Designing a nanobody against the SWIRM domain of Transcriptional adapter 2

The target is the SWIRM domain of Transcriptional adapter 2 from Candida albicans.

Target sequence: SKSTTARAPLDISHAADFELLSAEEKQLCATLRILPKPYLAIKNQLMREAVKNNGVLKKKDARQALKIDVNKASKIYEFFVHMGWCSQG

Starting nanobody, numbered sequentially rather than by an antibody scheme: EVQLVESGGGVVQPGGSLRLSCAASGFTFRFNIMYWYRQAAGIERELIASINILGFTRYVDSVKGRFTISRDNSENTMYLQMNSLRAEDTGLYYCATLIFDGLDASKVWGQGTLVTVSS

Computed backbone of the complex, before any changes:
């Protein structure tokens, strides 16, 4: 496997549904090496969880809701909080 | 069955306004992100605006400040208010949403409503 050195961002510009991502989301997905369609499904899941809890989503619950690498899940959660799509409580 | 039906298109002079509607059925509207696309002759459909389930909106540069997307979850309807219309806004306008199956997503489209901007 690869070393612990961070990998270069993935070129996702030709992937299906790339146009549905904001500039910030394009950068997030490229950095985390996640394609647009899986990201949009992750986004939908987290937004639904936040709506169910009146806009509040804890990092632990976000990580539990997603079946992906916990570090990637944490980065997406932090991005959601930064964007105002959920609050930490 | 998932259905999206656009309405409100028509002929308008440059500088004019139109309000488009997208009536949705067959899915839980309030839990779906909604999109407006447009298609000019000879060009692929292009995304112009989106509104997510929390009401946050995004626009392409060519329509910012002139178009406003909104949604009414009680009526299962999305809107596009188009102001300061220009000739280049002429085209067929489609609403769309994503239907998810696990980590996969499929777009569902309406049939479109025609907007013609001419002097």
């Amino acid at each position: 496997s690869k070393s612990t050195t961070a990998r270069a961002p993935l070129d996702i510009s030709h992937a299906a549904d790339f146009e549905l991502l904001s500039a910030e989301e394009k950068q997030l997905c490229a950095t985390l090496r996640i394609l647009p369609k899986p990201y949009l499904a992750i986004k939908n899941q987290l937004m639904r969880e936040a709506v169910k809890n009146n806009g509040v989503l804890k990092k632990k619950d976000a990580r539990q809701a997603l079946k992906i690498d916990v570090n990637k899940a944490s980065k997406i959660y932090e991005f959601f909080v930064h964007m105002g799509w959920c609050s930490q409580g | 069955e998932v259905q999206l039906v656009e309405s409100g298109g028509g002929v308008v002079q440059p500088g004019g306004s139109l309000r488009l509607s997208c009536a949705a059925s067959g899915f839980t509207f309030r839990f779906n992100i909604m999109y407006w696309y447009r298609q000019a002759a000879g060009i692929e459909r292009e995304l112009i605006a989106s509104i997510n389930i929390l009401g946050f909106t995004r626009y392409v540069d060519s329509v910012k400040g002139r178009f406003t997307i909104s949604r009414d979850n009680s009526e299962n309807t999305m809107y596009l208010q188009m102001n300061s219309l220009r000739a280049e806004d002429t085209g067929l306008y489609y609403c769309a949403t994503l239907i998810f199956d696990g980590l996969d997503a499929s777009k569902v489209w309406g049939q479109g409503t025609l907007v013609t901007v001419s002097s």

All structures and binding effects described here come from computation, not from experiment.

1. Q: What happens with Phe31Tyr + Asn52Phe + Phe100Ile, one substitution in each of the binder's CDR loops? A: The combination is computed to be unfavorable, so the starting design remains the incumbent. Tyr31 reaches the target's Lys52, and its backbone hydrogen bond moves from target Asn44 to Arg48. Phe52 trades target Met47 for Lys43 and Trp85, while Ile100 lets go of target Leu40. The binder's Leu54 also loses Trp85, perhaps crowded by the new ring at 52, but no single substitution can be blamed.

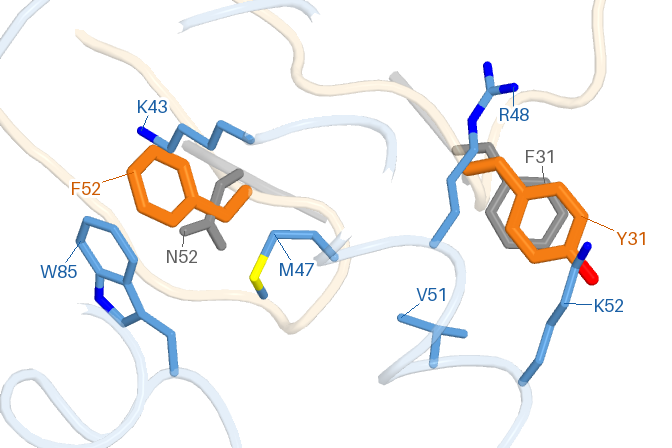
Phe31Tyr and Asn52Phe, with old side chains in gray, new ones in orange, and target residues including Lys43, Arg48 and Trp85 in blue. Each close-up shows one of several predicted models, with close polar atoms joined by dashes; some don't hold up in repeat predictions, and the text doesn't count them.

2. Q: What does Phe100Ile in CDR3 do alone? A: It is computed to be about neutral, and Phe100 stays. Isoleucine keeps contact with Ala41 and Asn44 on the target helix but misses Leu40, which the ring reaches. Other contacts come and go, with the binder's Lys107 losing its salt bridge to target Glu19. A smaller hydrophobic residue seems acceptable here, so this substitution by itself does not explain trial 1.

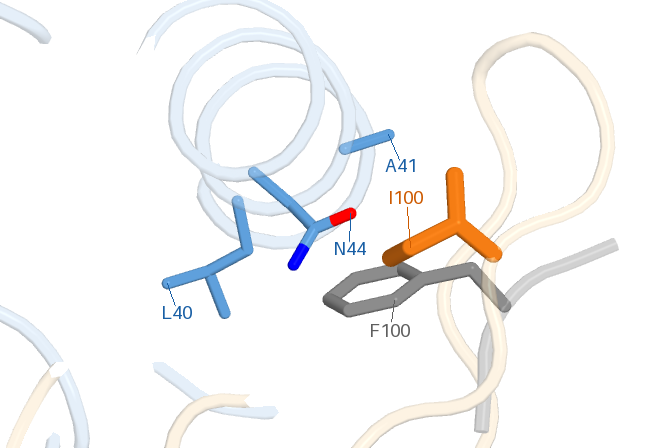
Phe100Ile beside target Leu40, Ala41 and Asn44.

3. Q: How does the design respond to Asn52Leu + Phe56His + Ala105Ser, spread over CDR2 and CDR3? A: This set is computed to be slightly favorable and becomes the incumbent. Leu52 retains asparagine's contact with target Met47 and adds Lys43 and Trp85. His56 rests against Trp85 as phenylalanine does, but its polar ring also hydrogen-bonds to the backbone of target Gly84. Ser105 preserves the backbone hydrogen bond to target Lys37. The added packing and bonding may outweigh binder Leu54's loss of Met47 and Trp85, though the credit cannot be divided.

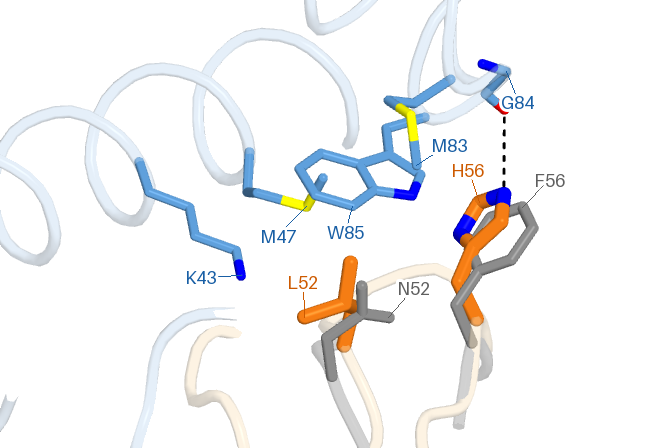
Asn52Leu and Phe56His with target Lys43, Met47, Gly84 and Trp85.

4. Q: What follows from Lys107Tyr, at the end of CDR3? A: The result is computed to be strongly unfavorable, and the incumbent stands. The positive charge of Lys107 forms salt bridges with the target's Asp17 and Glu19. With tyrosine, the binder cannot be placed reliably on the target, so its new contacts are unknown. The likely reason is that a neutral ring cannot supply the charge this acidic patch prefers.

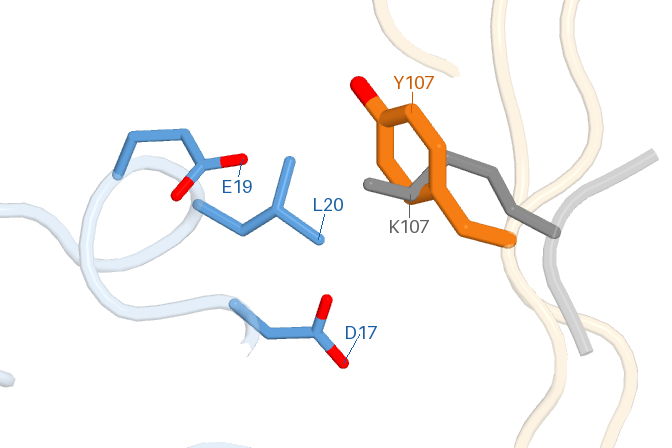
Lys107Tyr near target Asp17, Glu19 and Leu20.

5. Q: And Arg30Tyr, in CDR1? A: It is computed to be unfavorable and is dropped. Arginine only grazes target Val51, whereas tyrosine settles against it. Elsewhere, however, binder Leu52 loses target Met47, and the binder's Arg58 and Ser105 lose their hydrogen bonds to target Leu20 and Lys37, respectively. Closer packing at the edge may come at the price of a poorer fit across the rest of the site.

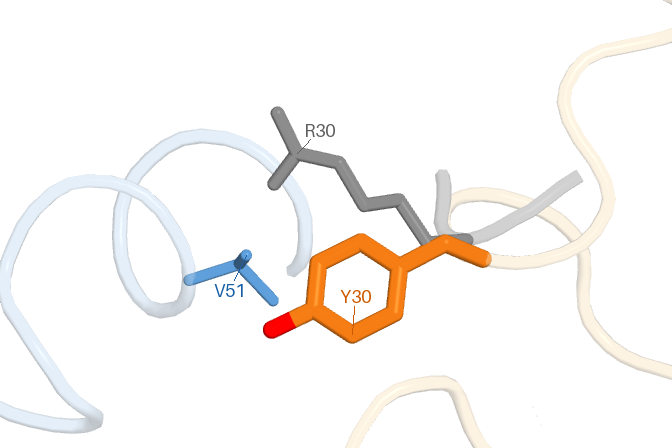
Arg30Tyr next to target Val51.

6. Q: What is the effect of Phe100Arg in CDR3? A: Arginine is computed to be highly unfavorable, so phenylalanine is kept. The ring lies across the target's Leu40, Ala41 and Asn44, while the arginine variant yields no trustworthy model of the complex. Since isoleucine is tolerated, the trouble is probably not the missing ring but a long, charged side chain on a largely nonpolar surface.

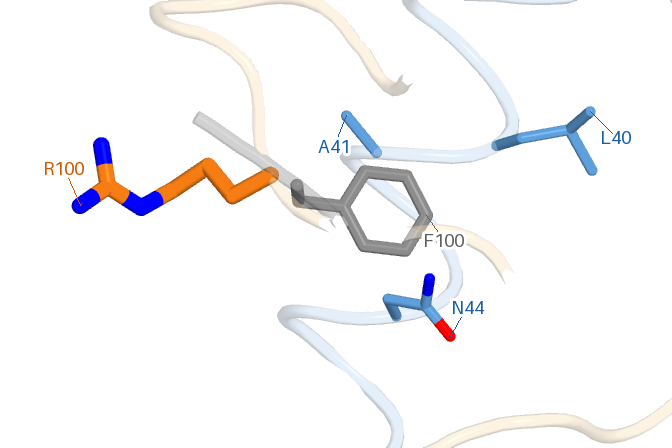
Phe100Arg with target Leu40, Ala41 and Asn44.

7. Q: Where does Leu52Asp + His56Arg + Lys107His, in CDR2 and CDR3, take the design? A: Together these are computed to be unfavorable, leaving the incumbent in place. Asp52 finds no lasting partner where leucine touches target Lys43, Met47 and Trp85. Arg56 stays against Trp85 but lacks the hydrogen bond to target Gly84. His107 offers a hydrogen bond to target Asp17 in place of the salt bridges to Asp17 and Glu19. Each loss could plausibly contribute, and this trial cannot separate them.

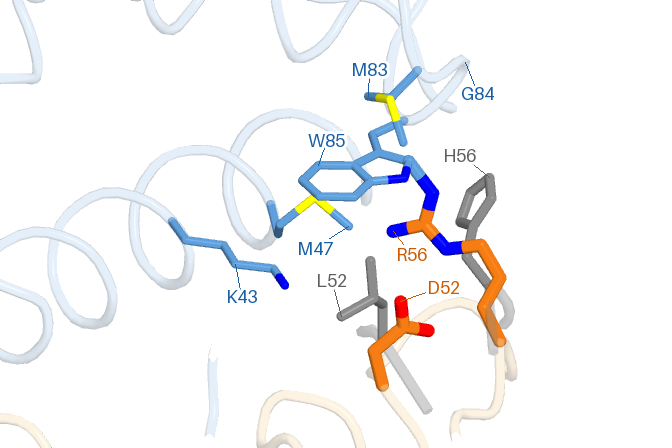
Leu52Asp and His56Arg among target Lys43, Met47, Gly84 and Trp85.

8. Q: What does Ile33Gln do in CDR1? A: Glutamine is computed to be slightly favorable and joins the incumbent. It lies against target Lys43 as isoleucine does, and adds a hydrogen bond to it. Binder Phe31 also regains its backbone hydrogen bond to target Asn44, and binder Leu54 returns to target Met47. Glutamine may suit this spot because it can meet both the hydrocarbon stem and the polar tip of a lysine.

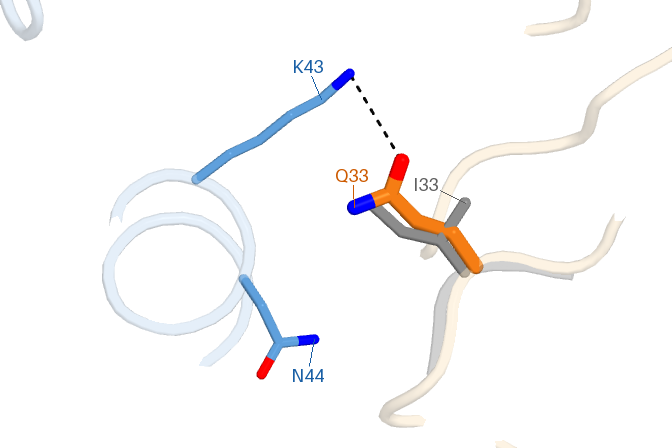
Ile33Gln beside target Lys43 and Asn44.

9. Q: How about Phe31Gln in the same loop? A: The computed effect is negligible, and Phe31 remains. Gln31 keeps the backbone hydrogen bond to target Asn44, still leans on target Arg48 and adds a backbone bond there, but gives up the ring's contact with target Val51. Some CDR2 packing is lost too. Polar gains may offset nonpolar losses, and backbone bonds need no aromatic side chain.

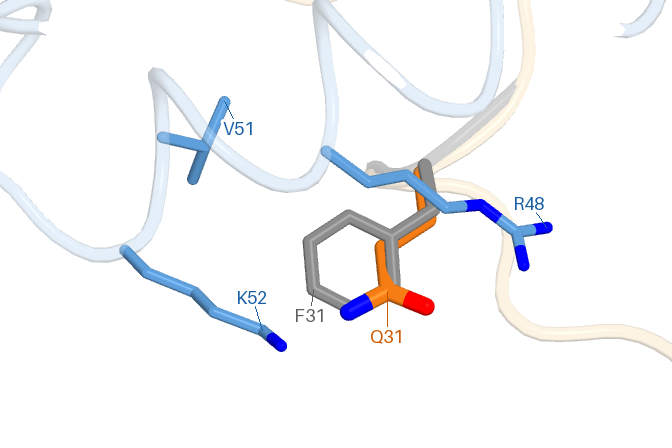
Phe31Gln with target Arg48, Val51 and Lys52.

10. Q: What comes of Ile53Trp in CDR2? A: It is computed to be roughly neutral and is not adopted. Tryptophan covers target Met47 and Val51, like isoleucine, and extends to Lys43 and Asn44. Meanwhile the binder's Phe31 loses its hydrogen bond to Asn44, and its Leu52 and Leu54 each lose some packing. The large ring appears to gain ground at its neighbors' expense.

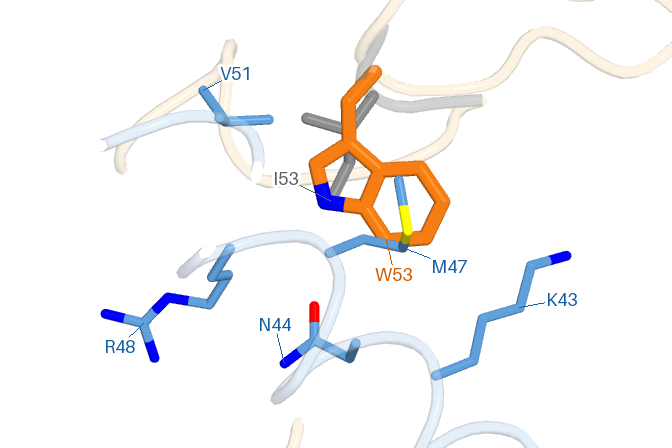
Ile53Trp with target Lys43, Asn44, Met47 and Val51.

11. Q: How does Phe100Ile fare on the current incumbent? A: Once more it is computed to make little difference, so Phe100 is retained. Isoleucine again holds target Ala41 and Asn44 while losing Leu40, and binder Leu103 now meets target Ile42. The same outcome in a different background supports the idea that this position needs nonpolar character more than a ring.

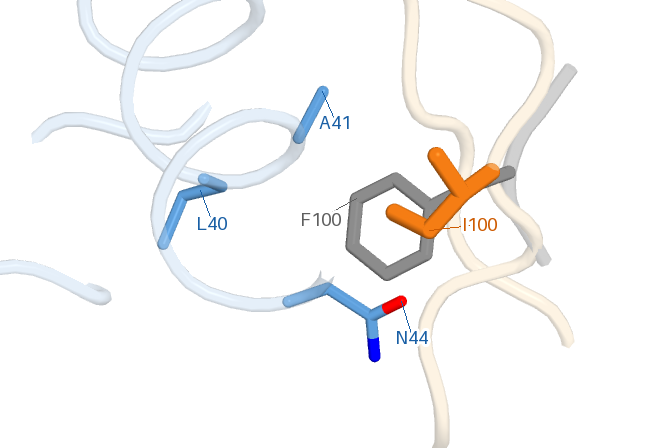
Phe100Ile alongside target Leu40, Ala41 and Asn44.

12. Q: What about Leu52Val in CDR2? A: Valine is computed to be about level with leucine, which stays. The shorter side chain touches target Met47 instead of Lys43 and Trp85. Binder Leu54 loses Met47, while binder Arg58 gains a hydrogen bond to the backbone of target Glu19. This patch seems to accommodate a modest aliphatic residue in more than one way.

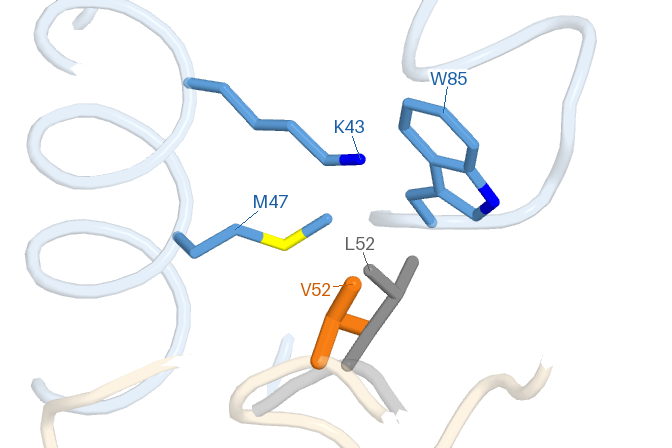
Leu52Val near target Lys43, Met47 and Trp85.

13. Q: What does Leu103Ile, an exchange of isomers in CDR3, bring? A: The exchange is computed to be slightly unfavorable and is set aside. Leucine lightly brushes target Lys37, Pro38, Ala41 and Ile42, whereas isoleucine skims only Ala41. In CDR2, Leu52 loses target Lys43, and Ile53 and Leu54 lose target Val51. A small shift of the whole binder is possible, but such faint local contacts do not establish a cause.

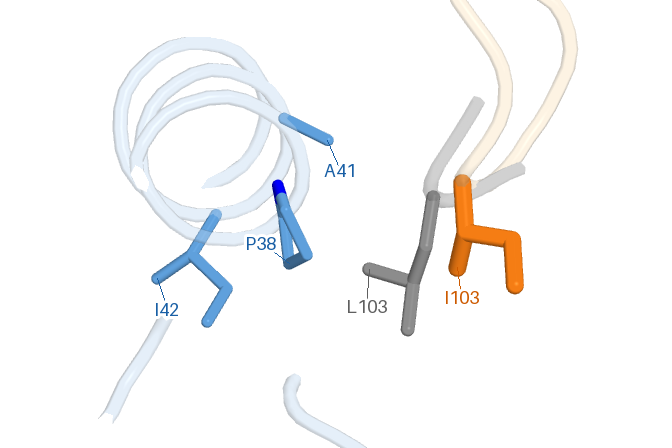
Leu103Ile with target Pro38, Ala41 and Ile42.

14. Q: And the opposite exchange in CDR2, Ile53Leu? A: This one is computed to be strongly favorable, giving a new incumbent. Leu53 keeps isoleucine's contacts with target Met47 and Val51 and adds Arg48, with nothing lost elsewhere. Branching farther from the backbone may let it fit the helix without the disturbance tryptophan brings. Still, Ile53 also touches Arg48 in the starting design, so the contacts do not fully explain a gain this large.

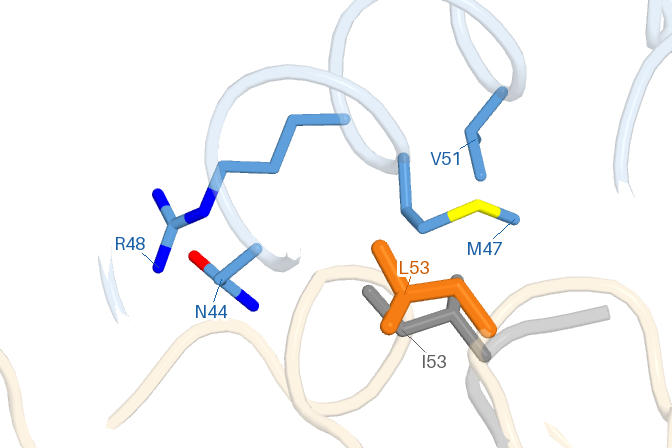
Ile53Leu with target Asn44, Met47, Arg48 and Val51.

15. Q: What happens with His56Gln in CDR2? A: It is computed to be essentially neutral, and histidine is kept. Glutamine remains against target Trp85 but loses the packing and hydrogen bond to target Gly84. Hydrogen bonds from binder Gln33 to target Asn44 and from binder Tyr37 to target Glu19 also disappear. The contacts do not show why this costs so little, but the Gly84 bond looks dispensable.

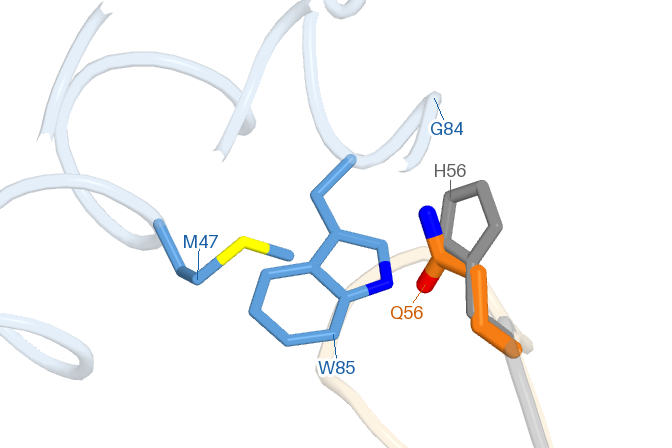
His56Gln beside target Met47, Gly84 and Trp85.

The best design is the incumbent from trial 14, carrying Ile33Gln + Asn52Leu + Ile53Leu + Phe56His + Ala105Ser. It is computed to be far more favorable than the start, and its interface is predicted with confidence.

Final sequence: EVQLVESGGGVVQPGGSLRLSCAASGFTFRFNQMYWYRQAAGIERELIASILLLGHTRYVDSVKGRFTISRDNSENTMYLQMNSLRAEDTGLYYCATLIFDGLDSSKVWGQGTLVTVSS

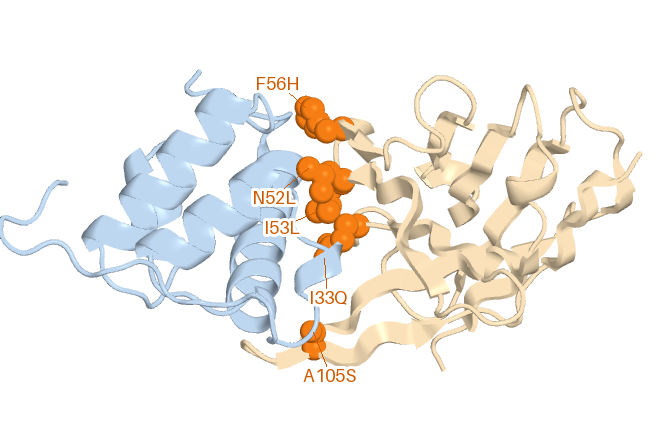
The whole final complex, with the target in pale blue, the binder in pale orange and side chains that differ from the start as orange spheres.

What, then, does this target want from a binder? Along its helix from Leu40 to Val51, the predictions favor well-fitted nonpolar side chains. The clearest preference is leucine at binder position 53, against target Met47, Arg48 and Val51. Leucine or valine serves at binder position 52, and phenylalanine or isoleucine at 100. Glutamine at 33 helps slightly, hydrogen-bonding to target Lys43 when introduced and to Asn44 in the final model. Binder positions 31 and 56 are more forgiving, each accepting glutamine.

At the target's acidic Asp17 and Glu19, the predictions favor lysine at binder position 107. Nearby, the binder's Tyr35, Tyr37, Leu47, Arg58 and Leu98 gather around target Leu20, although no trial varies them.

The predictions argue most strongly against tyrosine at binder position 107 and arginine at 100, plainly against tyrosine at 30, and mildly against isoleucine at 103. Phenylalanine or aspartate at 52 and histidine at 107 are suspect, but appear only in combinations. Overall, they favor keeping the charge pairing and refining the shape of the hydrophobic contacts over simply adding bulk.